Designing a nanobody against a bacterial antidote protein

How does a binder grip a surface where greasy and charged side chains lie side by side? The site on this target, a putative addiction module antidote protein from bacteria, mixes phenylalanine, isoleucine and leucine with aspartate, glutamate and lysine across helices and loops. Covering nonpolar groups is generally favorable, but taking water away from a charge is costly unless a polar partner replaces it.

Target sequence: MAIKTKPFDIAEHLNTPEDIREFLKEAADTGDEVDFIHALNTAARAKGMSEVAREAGVTRASLYKSLADGGNPNFTTVSKVAKALGCKLSVA

Starting nanobody: QLQLVESGGGLVQAGGSLRLSCTASGSTRGMGWFRQGPGKEREFVAYISRSGGRTYYADSVKGRFTISRDNAKNTLYLQMNSLKSEDTAVYYCAAITGSYYEFDVWGKGTRVTVSS

Predicted starting complex, target first:
Amino acid sequence: MAIKTKPFDIAEHLNTPEDIREFLKEAADTGDEVDFIHALNTAARAKGMSEVAREAGVTRASLYKSLADGGNPNFTTVSKVAKALGCKLSVA
Amino acid sequence: QLQLVESGGGLVQAGGSLRLSCTASGSTRGMGWFRQGPGKEREFVAYISRSGGRTYYADSVKGRFTISRDNAKNTLYLQMNSLKSEDTAVYYCAAITGSYYEFDVWGKGTRVTVSS
């Protein structure tokens, strides 16, 4: 179903690993875990869900489910996805 | 409920410049400008992140338009230079307030007419 207003999809503008890292950093700075999971979904769509899933060691279906609205991935999954996106999780 | 009010639209000659403003009634996440030309669908013009550190532009306006924001005043700007007749449109301010990185609040729009 087409929407009359053409949506802006930020994933279409995350063209380099640095774009992805800065996007995830900005999302992480909110301190809201749900926002960060949605940001991981957006970044994974930008890089390619199949590629991210392969690098993270999960199926594409599992990745989609984990990062979807209402998903609650465990830390291991979050860490693997972040690494597949070119990021390292750290404590400051 | 968050309100967005655009201003700064008007008639300008081709090659000219115009600055649009949008005042938000509260804080927002990312913000953007969209436009709708005569007989066309609404199209993306520019995006700026909450912090202002990330900006993205439609190819048709790159190098000519600059998006900026002042979070202390809850105000979004669009500096439009080297205007062309193709830039004639109603320009809409839009904001992201929820978690989904989708624009969920929209202004009423301000009309920009570029004459030759």

All structures and binding outcomes here are computed predictions rather than experimental measurements. Numbering runs sequentially along each chain and follows no antibody convention. Each variant makes one substitution in the parent, the best design so far, and is compared with it.

1. The binder's Phe103 rests against Phe8 in a loop of the target. What happens with Phe103→Ile, which trades the ring for a branched hydrocarbon? Result: The variant ranks worse and is set aside. It cannot be placed reliably on the target, so its contacts are unknown. Isoleucine may be a poor substitute for a broad ring beside Phe8.

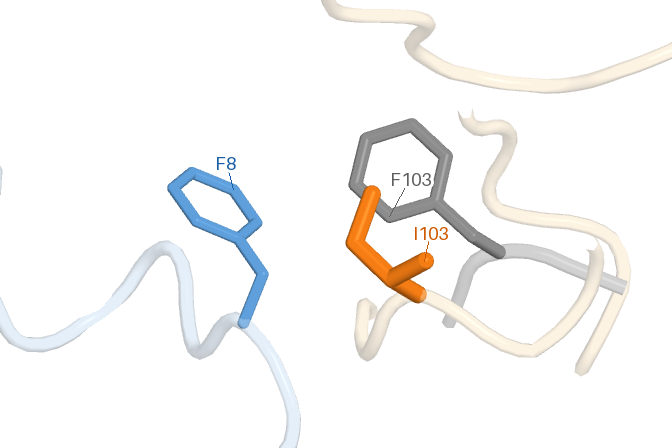
Phe103→Ile beside target Phe8, with the old side chain in gray, the new one in orange and the target's residues in blue. Dashes in these pictures mark polar contacts in a single prediction; the text follows the consensus of the predictions, so the two can differ.

2. The binder's Arg50 only grazes target Glu26, Asp29 and Thr30. Does losing its charge through Arg50→Thr matter? Result: Predicted affinity is about the same, and the parent stays. Threonine brushes Glu26, and binder Tyr101 gains contact with target His38. Despite its acidic neighbors, the arginine seems to contribute little in this parent.

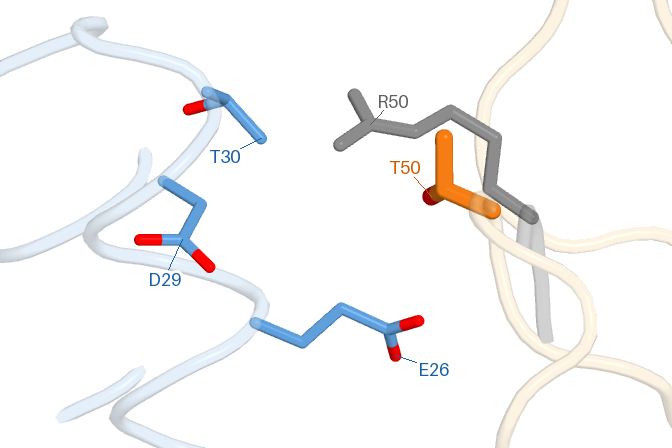
Arg50→Thr with target Glu26, Asp29 and Thr30.

3. Binder Tyr56 lies against His13 on a target helix. How does Tyr56→Lys, which brings a flexible, charged chain, fare there? Result: It is predicted to weaken binding, so tyrosine remains. No dependable arrangement of the complex emerges, and we can only suppose that lysine fails to replace the ring's flat surface.

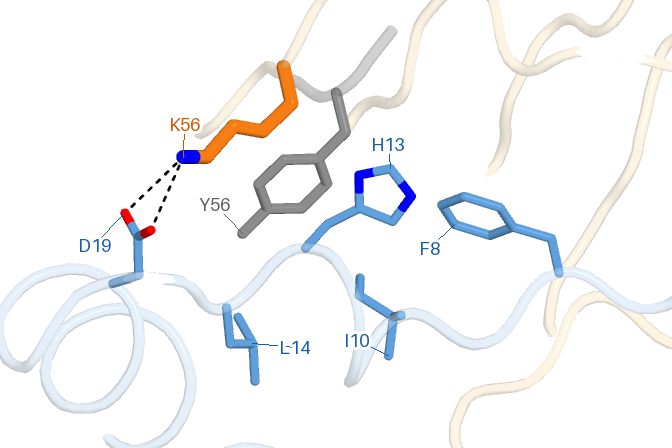
Tyr56→Lys with target Phe8, Ile10, His13, Leu14 and Asp19.

4. Binder Arg29 leans on the target's helical Asp35 and forms a salt bridge with it. What follows from Arg29→Lys, which offers the same charge in a different shape? Result: The ranking hardly moves, and the parent is retained. Lysine keeps the bridge without the close packing, while binder Glu41 picks up target Lys4. Either cation appears to serve here.

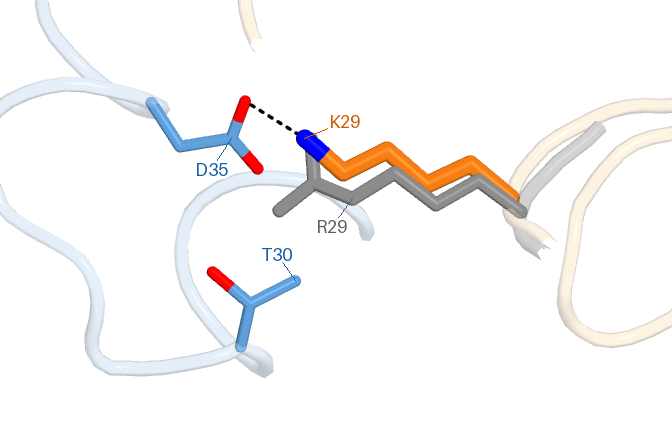
Arg29→Lys near target Thr30 and Asp35.

5. Binder Tyr100 touches target His38 and Asp69 and hydrogen-bonds to the latter. What does the smaller ring of Tyr100→His do? Result: Predicted affinity is essentially unchanged, so the parent stands. Histidine still meets Asp69 but gives up the hydrogen bond and the packing against His38, suggesting that these bring little net benefit.

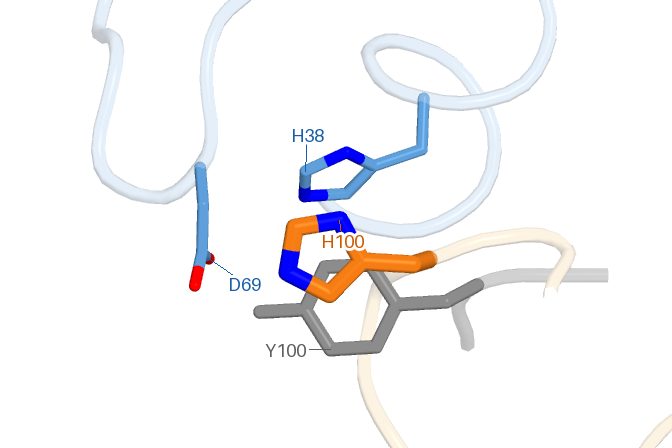
Tyr100→His beside target His38 and Asp69.

6. And Tyr100→Ile, which leaves neither a ring nor a hydroxyl to meet target His38 and Asp69? Result: This variant ranks level with the parent and is not adopted. Isoleucine only skims His38. Elsewhere, binder Glu41 meets target Lys4, and binder Arg42 forms a backbone-to-backbone hydrogen bond with that lysine. Either the tyrosine's contacts are dispensable or these gains offset their loss.

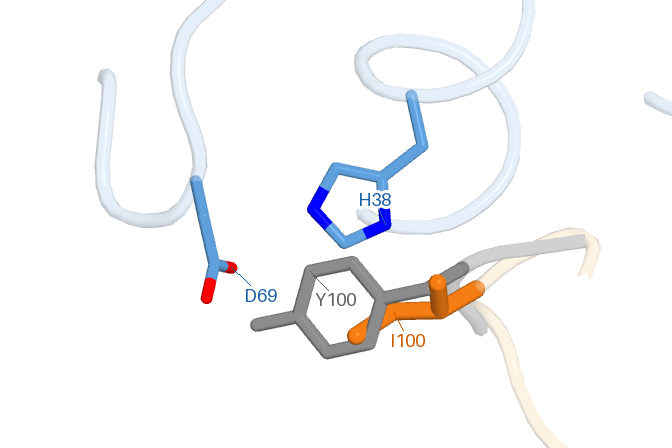
Tyr100→Ile beside target His38 and Asp69.

7. Next door, binder Ser99 is linked to target His38 by a backbone hydrogen bond. How does the longer, positive side chain of Ser99→Lys affect the complex? Result: Predicted stability stays about the same, and serine is kept. Lysine lies along His38 and Asp69 of the target and forms a salt bridge with Asp69. The cost of dehydrating and ordering the charges may cancel their attraction.

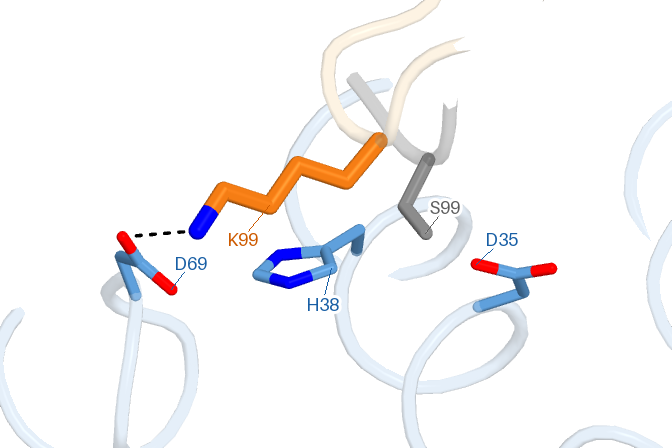
Ser99→Lys with target Asp35, His38 and Asp69.

8. Return to binder Arg29 and its salt bridge with target Asp35. What if Arg29→Asn removes the charge altogether? Result: There is no appreciable change in predicted affinity, and the parent continues. Asparagine makes no lasting contact with the target, so the bridge seems to be worth little in this design.

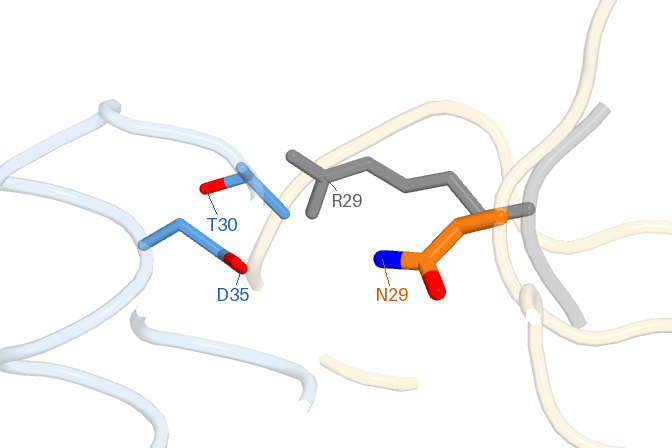
Arg29→Asn near target Thr30 and Asp35.

9. Tyr100→Gly removes the whole binder side chain that meets target His38 and Asp69. What would you expect? Result: The substitution is predicted to strengthen binding, and this variant becomes the parent. Glycine makes only glancing contact with target Asp35 and His38. Binder Ser99 loses its hydrogen bond to His38, but neighboring Tyr101 now reaches target Ile10. Since histidine and isoleucine bring no gain, glycine's tiny size or backbone freedom may be what lets that neighbor settle in.

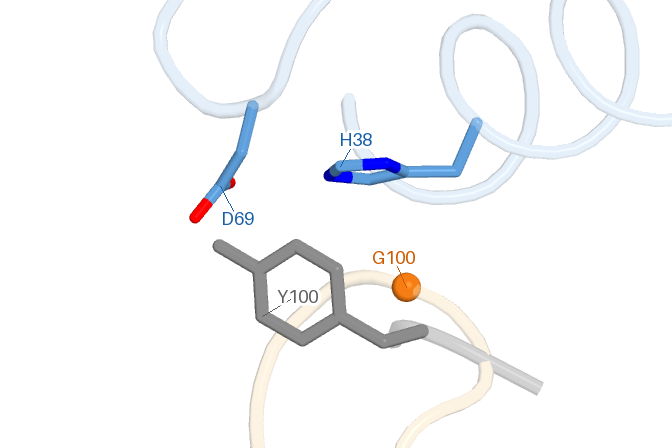
Tyr100→Gly beside target His38 and Asp69.

10. Binder Tyr101 now sits among the target's helical Ile10, Phe23, His38 and Ala39. What comes of deleting its hydroxyl with Tyr101→Phe? Result: Predicted affinity is higher, and Phe101 joins Gly100 in the parent. The ring keeps the same partners, while binder Arg29 adds a salt bridge to target Asp32 and binder Tyr92 meets target Ile3. This largely nonpolar patch probably prefers a ring with no hydroxyl to dehydrate.

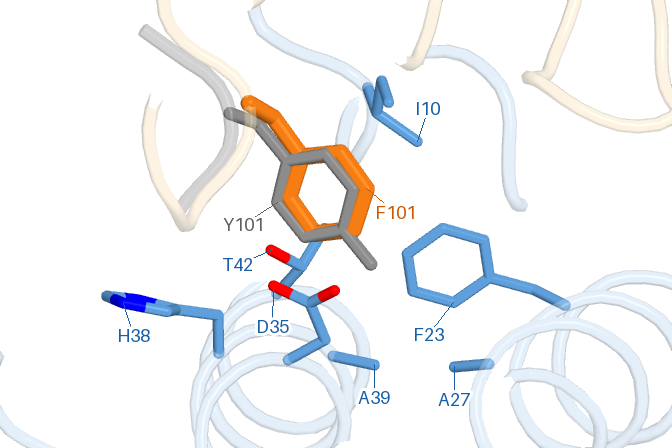
Tyr101→Phe among target residues including Ile10, Phe23, His38 and Ala39.

11. With Gly100 and Phe101 in place, binder Phe103 still contacts target Phe8. How does Phe103→Ile fare in this setting? Result: It ranks far worse, and phenylalanine stays. Again there is no trustworthy bound structure to inspect. A loss in both backgrounds suggests that the position needs the ring's size or shape as well as its greasiness.

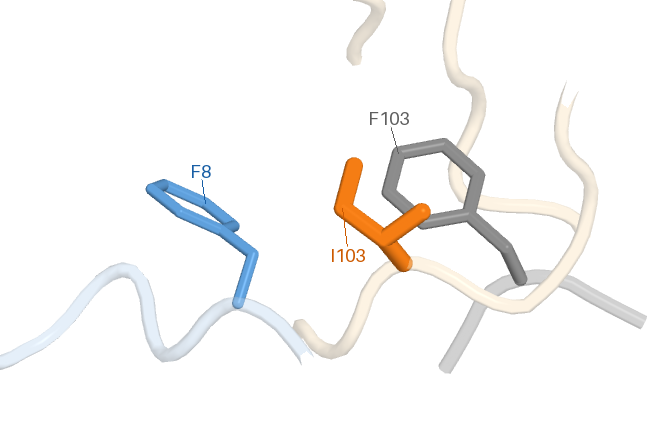
Phe103→Ile next to target Phe8.

12. Binder Arg54 stretches across Glu22, Phe23 and Glu26 on a target helix, forming a salt bridge with Glu22. What does a large, neutral ring do there, in Arg54→Trp? Result: It is predicted to destabilize the complex greatly and is dropped. Tryptophan contacts target Ile10 and Leu14 instead. Binder Arg29 loses its bridge to target Asp32, and binder Phe34 and Glu41 part from target Thr5 and Lys6, respectively. The bulky ring plausibly fits only in a different spot, disturbing the wider interface.

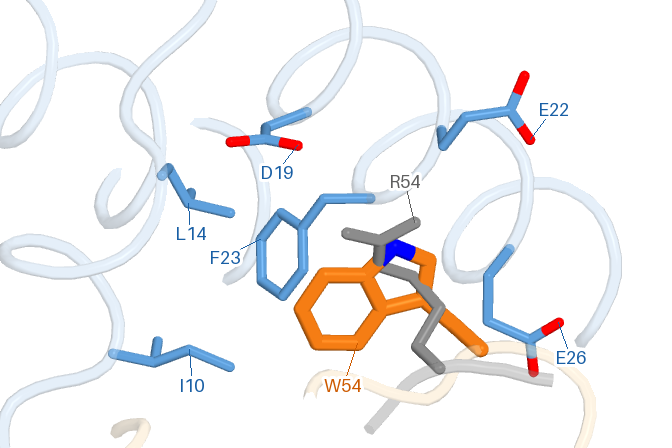
Arg54→Trp with target Ile10, Leu14, Asp19, Glu22, Phe23 and Glu26.

13. Binder Arg29 now pairs with both Asp32 and Asp35 of the target. What does Arg29→Lys do in this parent? Result: The variant ranks better, and Lys29 is carried forward. Lysine makes the same salt bridges, so the contacts do not explain the gain. Notice that this substitution is neutral in the starting design: its effect depends on the rest of the binder.

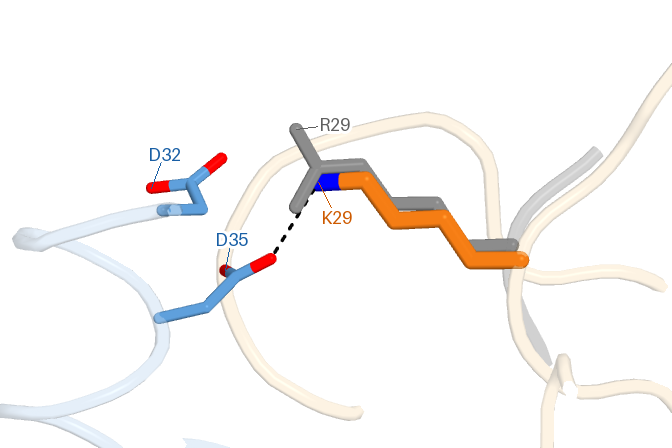
Arg29→Lys with target Asp32 and Asp35.

14. Binder Arg50 is now in only faint contact with target Thr30. What is the effect of Arg50→Thr here? Result: Predicted affinity is lower, so arginine is retained. Threonine finds no consistent partner, but so small a change in contact hardly accounts for the loss. Longer-range attraction to the acidic surface might matter more in this parent than in the starting design.

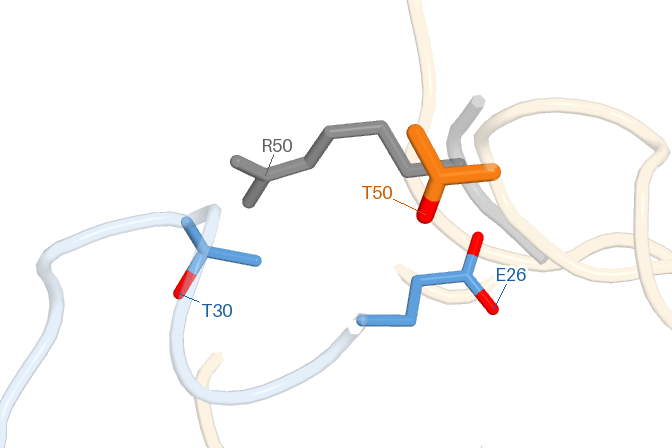
Arg50→Thr near target Glu26 and Thr30.

15. Binder Tyr56 now covers target Ile10, His13 and Leu14. What happens when Tyr56→Ser keeps a hydroxyl but omits the ring? Result: The substitution is predicted to weaken binding sharply and is not kept. Serine touches His13 and hydrogen-bonds to it, but leaves Ile10 and Leu14. Binder Arg54 gains contact with target Asp19, and binder Ser99 regains its bond to target His38. However, binder Lys29 loses target Asp32, and binder Phe34 and Arg42 lose interactions with target Thr5. Taken with the lysine variant, this points to the ring as the important feature.

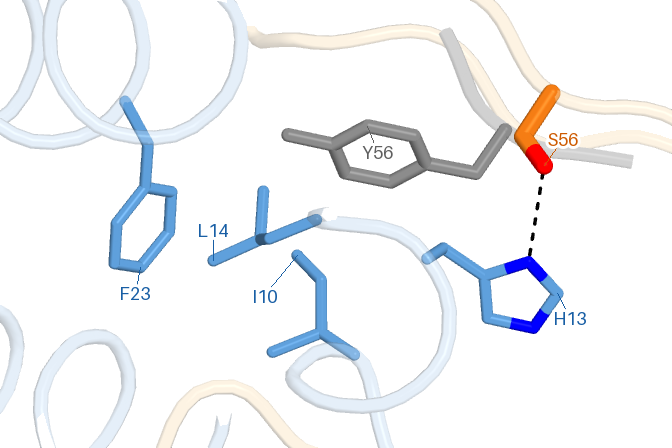
Tyr56→Ser with target Ile10, His13, Leu14 and Phe23.

16. In this parent, binder Arg54 rests on target Glu22 and forms a salt bridge with it. How does the compact, nonpolar side chain of Arg54→Leu compare? Result: It is predicted to stabilize the complex, and the variant becomes the parent. Leucine nestles against target Glu22, Phe23 and Glu26, and binder Ser49 gains packing against Glu26. A close fit on this helix apparently outweighs the salt bridge. Tryptophan is also hydrophobic, so size and shape probably make the difference.

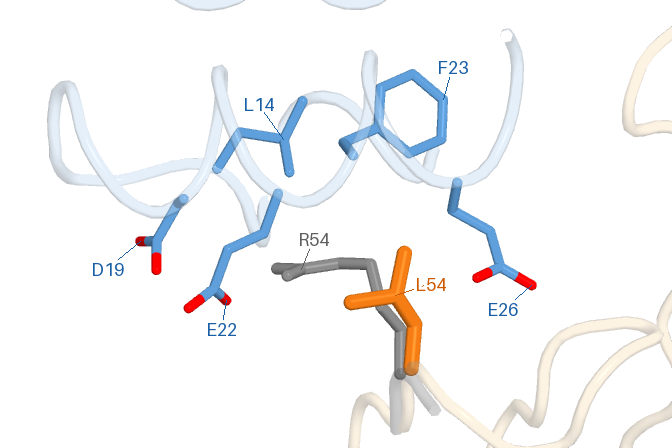
Arg54→Leu with target Leu14, Asp19, Glu22, Phe23 and Glu26.

The best design overall carries Arg29→Lys + Arg54→Leu + Tyr100→Gly + Tyr101→Phe. It ranks far better than the starting nanobody, and its interface is predicted with confidence.

Final sequence: QLQLVESGGGLVQAGGSLRLSCTASGSTKGMGWFRQGPGKEREFVAYISRSGGLTYYADSVKGRFTISRDNAKNTLYLQMNSLKSEDTAVYYCAAITGSGFEFDVWGKGTRVTVSS

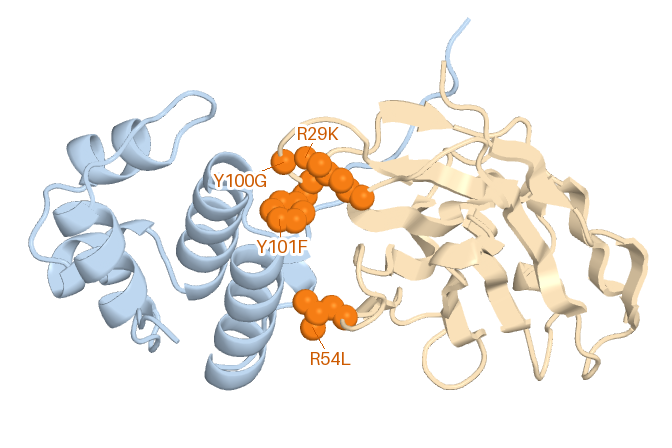
The whole final complex, with the target in pale blue, the binder in pale orange and the side chains that differ from the start as orange spheres.

So what does this target want from a binder? The predictions favor an aromatic core: binder Phe101 against target Ile10, Phe23, His38 and Ala39, binder Tyr56 over target Ile10, His13 and Leu14, and binder Phe103 on target Phe8. Around that core, they favor glycine at binder position 100 and a medium-sized hydrophobic side chain, leucine, at 54. In the later parents, they also prefer lysine at 29, facing target Asp32 and Asp35, and arginine over threonine at 50.

Other modelled contacts support the interface but are untested by substitution. Binder Phe34, Phe44 and Tyr47 gather around target Phe8, binder Ser49 and Ser51 hydrogen-bond to target Glu26, and binder Glu41, Arg42 and Glu43 hold the target loop from Ile3 to Lys6.

The predictions argue against giving up the rings at binder positions 56 and 103, or putting something as bulky as tryptophan at 54. Nor do they reward salt bridges for their own sake: adding one at 99 leaves predicted affinity about level, while trading the one at 54 for leucine's packing raises it.